# Residue replacements in an antibody Fv against a Marinobacterium DUF6455 domain-containing protein

Target, the DUF6455 domain-containing protein: MGIIRHIDDRLELMGLMLEATGADLARLSGQTLETEFRSAAYRCLGCRREAECERWLSQEHHEDPAPDFCPNSELMNRTRMT

Starting Fv, with heavy (HC) and light (LC) chains each numbered sequentially: VH: EVQLQQSGPVLVKPGASVKISCKASGYDFTSYAMHWVRQSNGKSLEWIGRIYARFNRISYKHNFKDKASLTVDKSSSTAYMELHSLTSEDSAVYYCARTLFYYWGQGTTLTVSS VL: QAVVTQESALTTSPGETVTLTCRSSTGTVGEWAISNWVQEKPDHLFTGLIAGMGIRYPGVPARFSGSLIGDKAALTITGAQTEDEAIYFCALYYFFPWVFGGGTKLTVL

Here is the predicted structure of the unmutated complex.
């Protein structure tokens, strides 16, 4: 079950990153939200930096700016509540 | 085979706290998030929160932040949800579910009665 | 806060094609926001049917498919069987939290 496991894993990592950076995609409106969500999901599925992502998430990051290695860093930093 | 075995039904008075367990088997417990969901009589499923043991990270739906506390015991592959300050509105069946909701526990019925 | 709306009940017959829908109050349901469908059978027996991007879980019959129809998510059962009588929930992911619909009771007569 490689592809469902891969999707599962990447959706969880993306959610954890959004939470750890304090990003709130609800600040995006309707059509923009769907478009940004889809693009972010595809960037995460194709990401080759999973090990760095997991290491970063294992550290004490709480509402910190998104790290440069993350392909969604611009989206996260643009939508941060702080 | 993946199995999620929950603790038995609970009857308590308003104001009490309870702790519901979810023992996982058949997979690497720390490799998947555990979600908690409740089903109130005649109502939809409500997502309560998620705990991801590998990263020691917990997320709650906003309205459950003060109601629920999620923990895990990695050595026993068991997830726990503690529910606080119970009222009759918290009477429901509570489920643990593994990420993407393919595998579910059997449910734990909570009755809060005067 | 998103509200996810489903038909409360639908009736079909064995061999017929039936489509269940799932609408979000936040607007158009995208591919990722609508992909998860869960089946509840009697005695609180829950199992997943459709994962993100419309992918069936292993062991789920091919008659189940997930799609987008207009601004809604859809679960289609092509050639319904009597064992498909159940309650079907859609779950939408808004990056935190997950939001479930009210469930559709499907009767197969």
């Amino acid at each position: 079950m490689g592809i469902i496991r891969h999707i599962d894993d990447r959706l969880e990592l993306m959610g954890l990153m959004l939470e750890a950076t304090g990003a709130d995609l609800a600040r995006l409106s309707g059509q923009t939200l769907e478009t940004e969500f889809r693009s972010a999901a595809y960037r995460c599925l194709g990401c080759r930096r999973e090990a760095e992502c997991e290491r970063w998430l294992s550290q004490e990051h709480h509402e910190d700016p998104a790290p440069d290695f993350c392909p969604n860093s611009e989206l996260m930093n643009r939508t941060r509540m702080t | 085979e993946v199995q999620l075995q929950q603790s038995g039904p609970v009857l308590v008075k308003p104001g009490a706290s309870v702790k519901i367990s979810c023992k996982a088997s058949g997979y690497d417990f720390t490799s998947y998030a555990m979600h908690w969901v409740r089903q109130s009589n005649g109502k939809s499923l409500e997502w309560i929160g998620r705990i991801y043991a590998r990263f020691n990270r917990i997320s709650y739906k906003h309205n459950f932040k003060d109601k629920a506390s999620l923990t895990v015991d990695k050595s026993s592959s068991t997830a726990y949800m503690e529910l606080h300050s119970l009222t009759s509105e918290d009477s429901a069946v509570y489920y643990c579910a593994r990420t993407l909701f393919y595998y579910w526990g059997q449910g734990t019925t909570l009755t809060v009665s005067s | 806060q998103a509200v996810v709306t489903q038909e409360s009940a639908l009736t079909t017959s064995p061999g017929e094609t039936v489509t269940l829908t799932c609408r979000s109050s936040t607007g158009t349901v995208g591919e990722w926001a609508i992909s998860n469908w869960v089946q509840e059978k009697p005695d609180h027996l829950f199992t997943g049917l459709i994962a993100g991007m419309g992918i069936r879980y292993p062991g789920v019959p091919a008659r189940f498919s997930g799609s987008l129809i207009g601004d809604k998510a859809a679960l289609t059962i092509t050639g319904a069987q009597t064992e498909d009588e159940a309650i079907y929930f859609c779950a939408l992911y808004y990056f935190f939290p997950w939001v479930f619909g009210g469930g559709t009771k499907l009767t197969v007569l």

All structures were computed, and every binding effect is a prediction rather than a measurement.

## Round 1: HC L100S + LC F95P

With HC L100S + LC F95P in place, the binder was predicted to bind more tightly. In CDR-H3, serine hydrogen-bonded to target D8, plausibly suiting the carboxylate better than leucine had. In CDR-L3, proline gave up phenylalanine's packing against target M14, L18, L25 and F37. Neither replacement was tested alone, and both were carried forward.

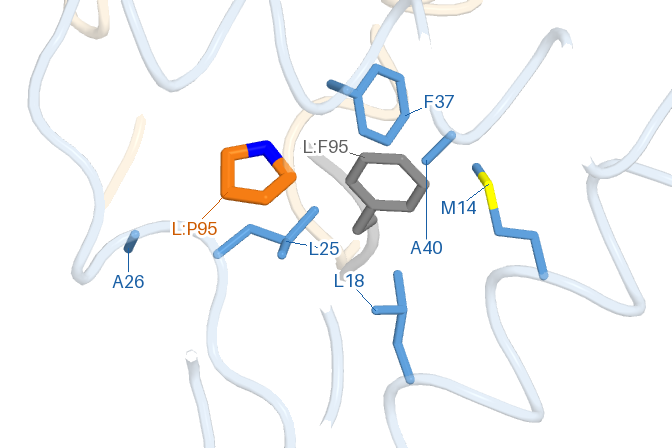
LC F95P near target M14, L18, L25 and F37, with the old side chain gray, the new one orange and target residues blue. Each close-up shows one of several predicted models, with close polar atoms joined by dashes; only those that persist from model to model count as bonds in the text.

## Round 2: HC R54K

HC R54K was a predicted upgrade to binding and was kept. Lysine preserved the CDR-H2 salt bridge to target E54 without arginine's packing. Elsewhere, LC Y93 gained a hydrogen bond to the target L11 backbone, and LC E31 lost one to target Y42. These exchanges did not clearly explain the gain.

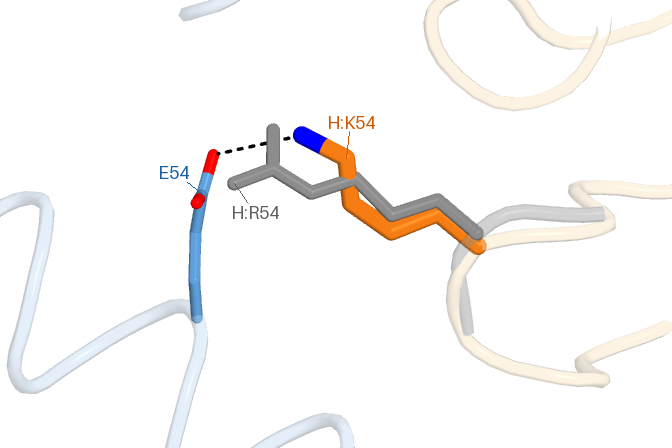
HC R54K beside target E54.

## Round 3: HC Y52W + HC F55Y + HC S100H

Following HC Y52W + HC F55Y + HC S100H, predicted affinity decreased relative to the best design so far. All three positions kept their partners, while HC Y55 added a hydrogen bond to target E54 and HC H100 added packing against target D8. LC Y93 lost its backbone hydrogen bond. The larger side chains may have fitted less well, and the set was dropped.

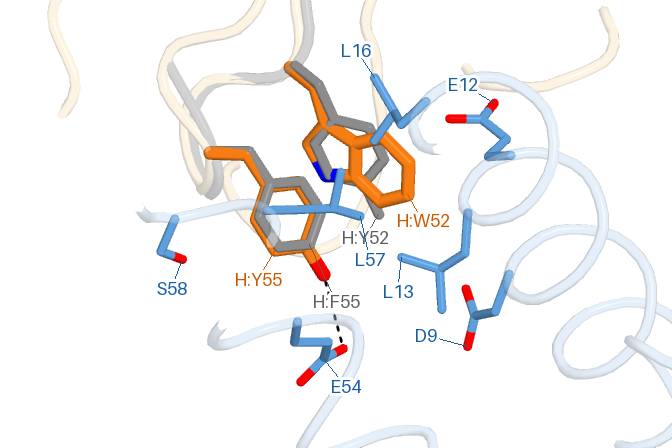
HC F55Y and HC Y52W near target E12, L13, L16, E54 and L57.

## Round 4: LC W32Y + LC A33L + LC I55L

For LC W32Y + LC A33L + LC I55L, computed binding was up. In CDR-L1, position 32 released target F37, R38 and A41, while the new leucine at 33 reached target A41, Y42 and L45. LC L55 retained contact with target I3 and I4. Covering a nonpolar patch beyond alanine's reach may have helped, although this was not isolated. All three replacements were kept.

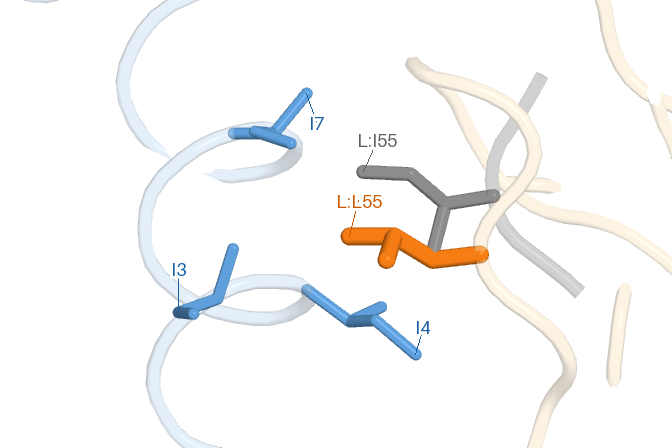
LC I55L beside target I3, I4 and I7.

## Round 5: LC L33I + LC R56M

LC L33I + LC R56M left the Fv a weaker predicted binder and was discarded. Isoleucine held target A41 and L45 but lost Y42, suggesting that leucine's branching suited this helix better. LC position 56 only grazed target I4 with either residue.

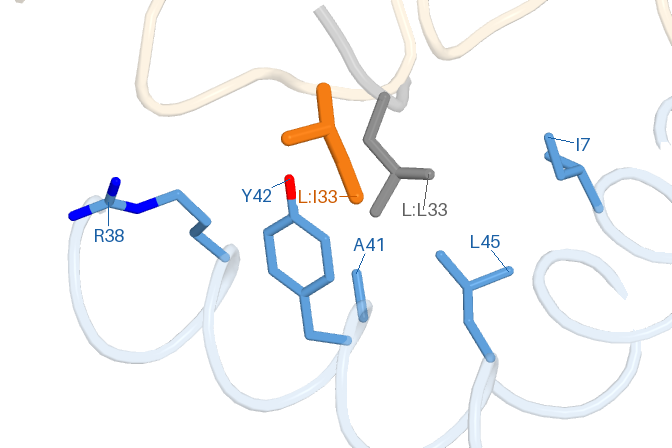
LC L33I near target A41, Y42 and L45.

## Round 6: HC Y52Q + HC F55M + LC T28Q

The HC Y52Q + HC F55M + LC T28Q variant was predicted to be less able to bind. HC Q52 traded packing against target E12 for a hydrogen bond, and HC H35 lost its own bond to that glutamate. Methionine kept phenylalanine's partners, while LC position 28 lost a marginal contact with target E34. Removing two aromatic rings may have loosened the fit; the set was not kept.

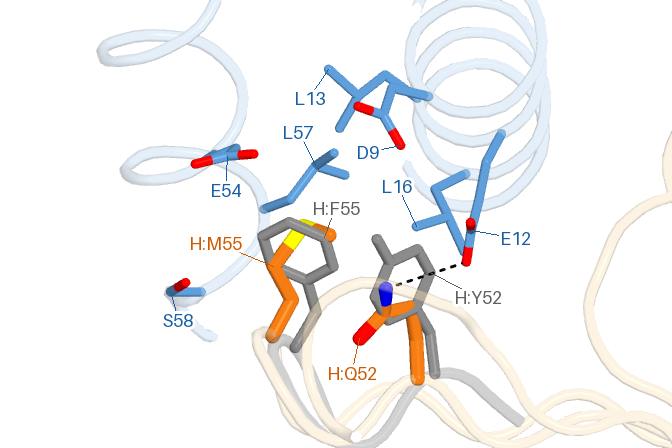
HC F55M and HC Y52Q near target E12, L13, L16, E54 and L57.

## Round 7: HC R57K + LC G27Q + LC Y93F

Once HC R57K + LC G27Q + LC Y93F was introduced, the binder was predicted to bind far more loosely. HC R57 had hydrogen-bonded to the backbone of target L57, Q59 and H61; lysine, lacking the broad guanidinium group, missed H61 and stopped packing against L57. LC F93 only brushed target L11, and LC Q27 stayed peripheral. Both weakened anchors probably contributed, and the set was dropped.

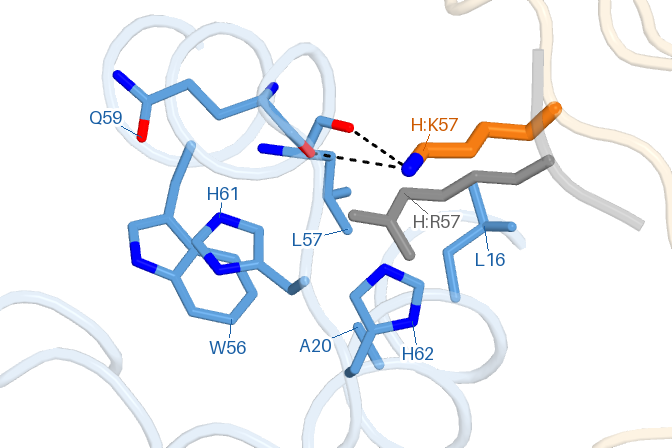
HC R57K near target L16, L57, Q59 and H61.

## Round 8: LC Y93W

LC Y93W was a predicted downgrade and was not retained. Tryptophan extended the packing from target L11 to M14, G15 and F37, and HC R50 gained a salt bridge to target E19. However, LC L33 lost target A41, so the larger ring may have disturbed neighboring packing.

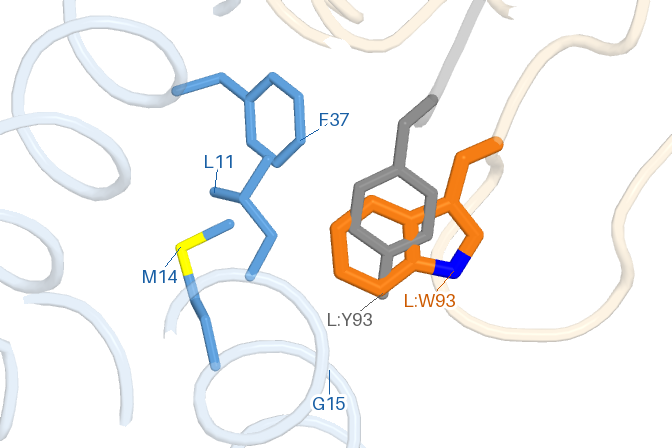
LC Y93W among target L11, M14, G15 and F37.

## Round 9: HC F55H + HC S59R + LC T28K

After HC F55H + HC S59R + LC T28K, predicted affinity fell far below that of the best design so far. Histidine hydrogen-bonded to target E54 but gave up packing against target L13, L16 and L57, and nearby HC R57 also lost contacts. HC R59 formed a salt bridge with target E19, while LC K28 remained marginal. Uncovering the leucine patch was a plausible cause, and the set was discarded.

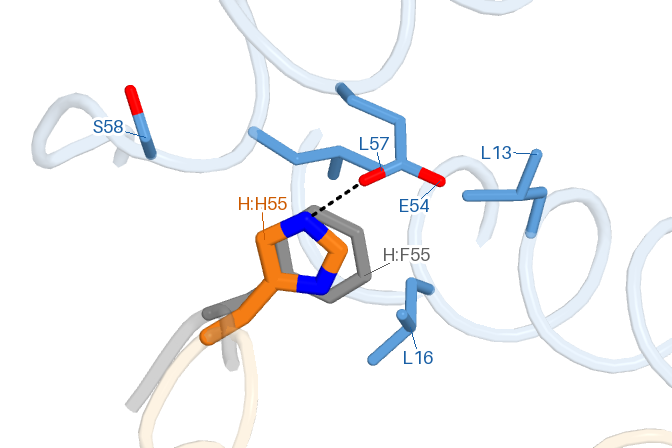
HC F55H near target L13, L16, E54 and L57.

## Round 10: LC I34V + LC Y93S

For LC I34V + LC Y93S, computed binding was sharply down. Valine kept target L11 but lost F37, and serine made no lasting contact where tyrosine had met L11. The smaller side chains probably left this hydrophobic surface underfilled, and neither was kept.

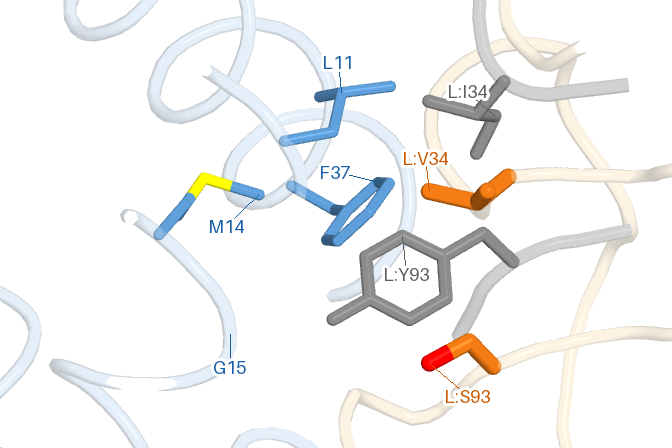
LC I34V and LC Y93S near target L11, M14, G15 and F37.

## Round 11: HC S31D

HC S31D left the Fv about as good a binder in the prediction and was not adopted. This CDR-H1 serine had only skimmed target R5 and D9. Aspartate formed no salt bridge with target R5 despite its opposite charge, consistent with a position on the rim.

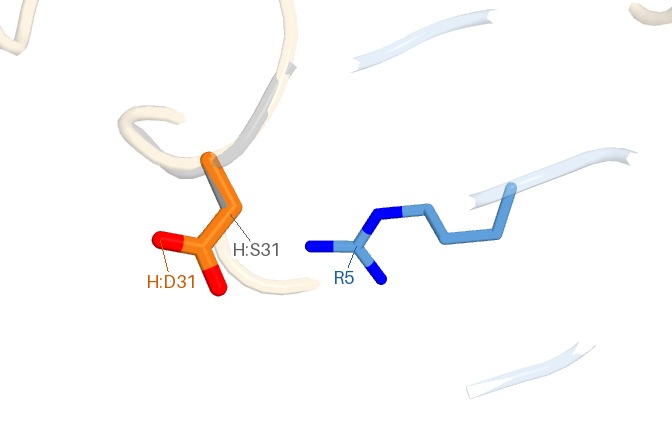
HC S31D beside target R5.

## Round 12: HC F55M + LC G52R + LC Y93F

The HC F55M + LC G52R + LC Y93F variant was expected to bind less well and was dropped. LC R52 packed against target I7 and L11 and formed a salt bridge with D8. LC F93 switched from target L11 to F37, and HC M55 kept the existing contacts. HC H35 and T99 both lost hydrogen bonds to target E12, perhaps outweighing the additions.

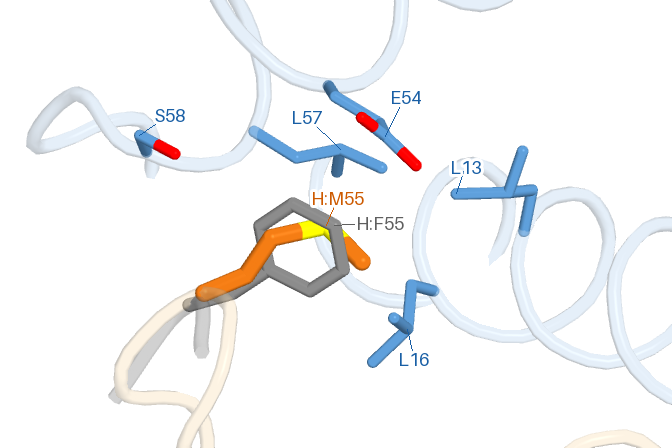
HC F55M near target L13, L16, E54 and L57.

## Round 13: LC L33Y + LC I34D + LC Y93F

With LC L33Y + LC I34D + LC Y93F in place, modeled binding was much looser. Tyrosine lost leucine's hold on target A41, Y42 and L45, aspartate lost isoleucine's packing against target L11 and F37, and LC F93 again moved to target F37. Lost packing and a charge beside nonpolar residues were likely costs, and the set was rejected.

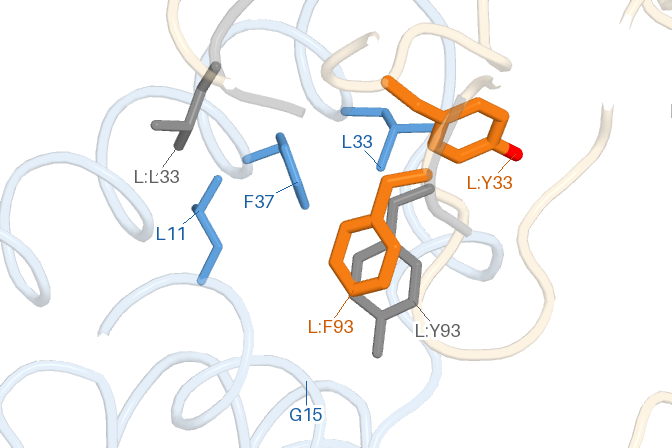
LC L33Y and LC Y93F near target L11, G15, L33 and F37, with the old binder laid onto the new pose.

## Round 14: HC R50Y

HC R50Y amounted to a downgrade in predicted binding and was not kept. Tyrosine exchanged the salt bridge to target E12 for packing against target L16 and a hydrogen bond to E19. The pose shifted, HC H35 also let go of target E12, and HC R57 rearranged, suggesting that the charge pair had helped position the heavy chain.

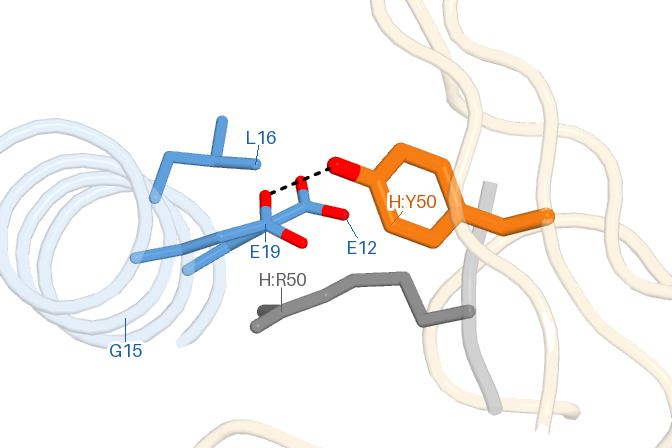
HC R50Y near target E12, G15, L16 and E19.

## Round 15: LC I34V + LC Y93E

Following LC I34V + LC Y93E, predicted affinity decreased greatly from that of the best design so far. Valine lost target L11 and F37, which glutamate only brushed, and HC H35 and R50 lost their bonds to target E12. A carboxylate probably suited the hydrophobic patch poorly, and the pair was discarded.

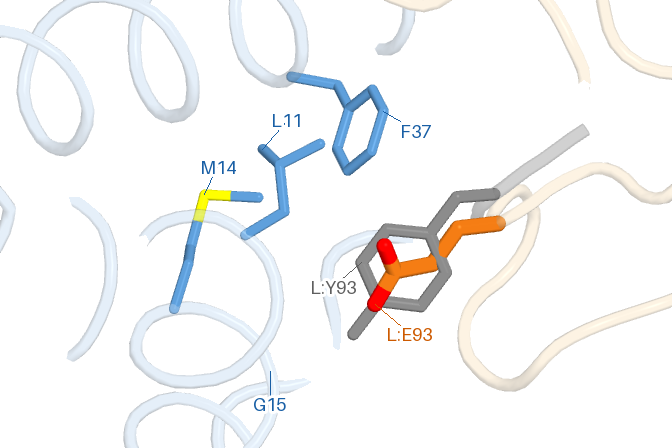
LC Y93E among target L11, M14, G15 and F37.

## Round 16: LC G52E

For LC G52E, computed binding was down, and glycine stayed. Glutamate added CDR-L2 packing against target I7 and L11 but approached the like-charged D8, while LC L33 lost target A41 and LC Y93 lost target L11. Repulsion may have contributed, but arginine here had also accompanied a decline, so bulk may have mattered too.

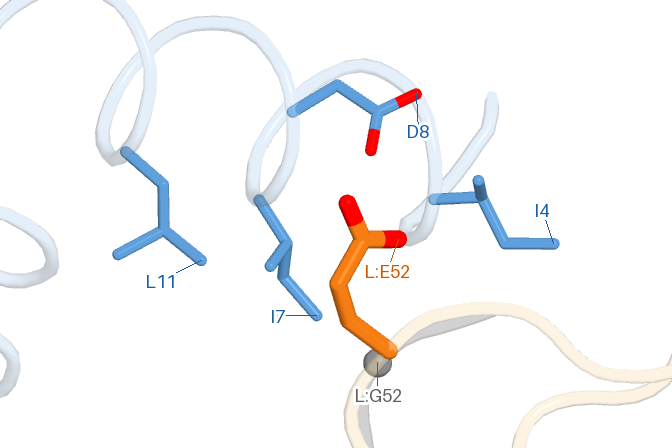
LC G52E near target I4, I7, D8 and L11.

## Final design and predicted preferences

The best design came from round 4 and was predicted to bind far better than the start. It carried HC R54K + HC L100S + LC W32Y + LC A33L + LC I55L + LC F95P.

Final sequence: VH: EVQLQQSGPVLVKPGASVKISCKASGYDFTSYAMHWVRQSNGKSLEWIGRIYAKFNRISYKHNFKDKASLTVDKSSSTAYMELHSLTSEDSAVYYCARTSFYYWGQGTTLTVSS VL: QAVVTQESALTTSPGETVTLTCRSSTGTVGEYLISNWVQEKPDHLFTGLIAGMGLRYPGVPARFSGSLIGDKAALTITGAQTEDEAIYFCALYYPFPWVFGGGTKLTVL

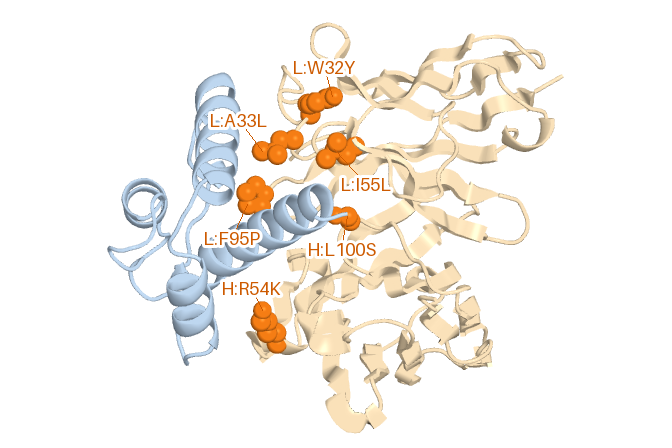
The final complex, with the target pale blue, the binder pale orange and side chains that differ from the start as orange spheres.

On the heavy chain, the predictions favored polar partners for the target's acids: HC H35, R50 and T99 for E12, HC S100 for D8, HC S59 for E19 and HC K54 for E54. They also favored aromatic HC Y52 and F55 around target L16, and HC R57 against the backbone of target L57, Q59 and H61.

On the light chain, they favored well-fitted hydrophobic packing: LC L33 on target A41, Y42 and L45, LC I34 and Y93 on target L11, and LC L55 on target I3 and I4. LC P95, initially without lasting contacts, lay against target L18, L25 and F37 in the final model.

Single replacements argued against tyrosine at HC 50, tryptophan at LC 93 and glutamate at LC 52. Combined replacements argued, less directly, against histidine at HC 55, lysine at HC 57, and smaller or acidic residues at LC 34 and 93. Overall, the predictions favored preserving the bonds around target E12 and the existing hydrophobic fit over adding contacts with bulkier side chains.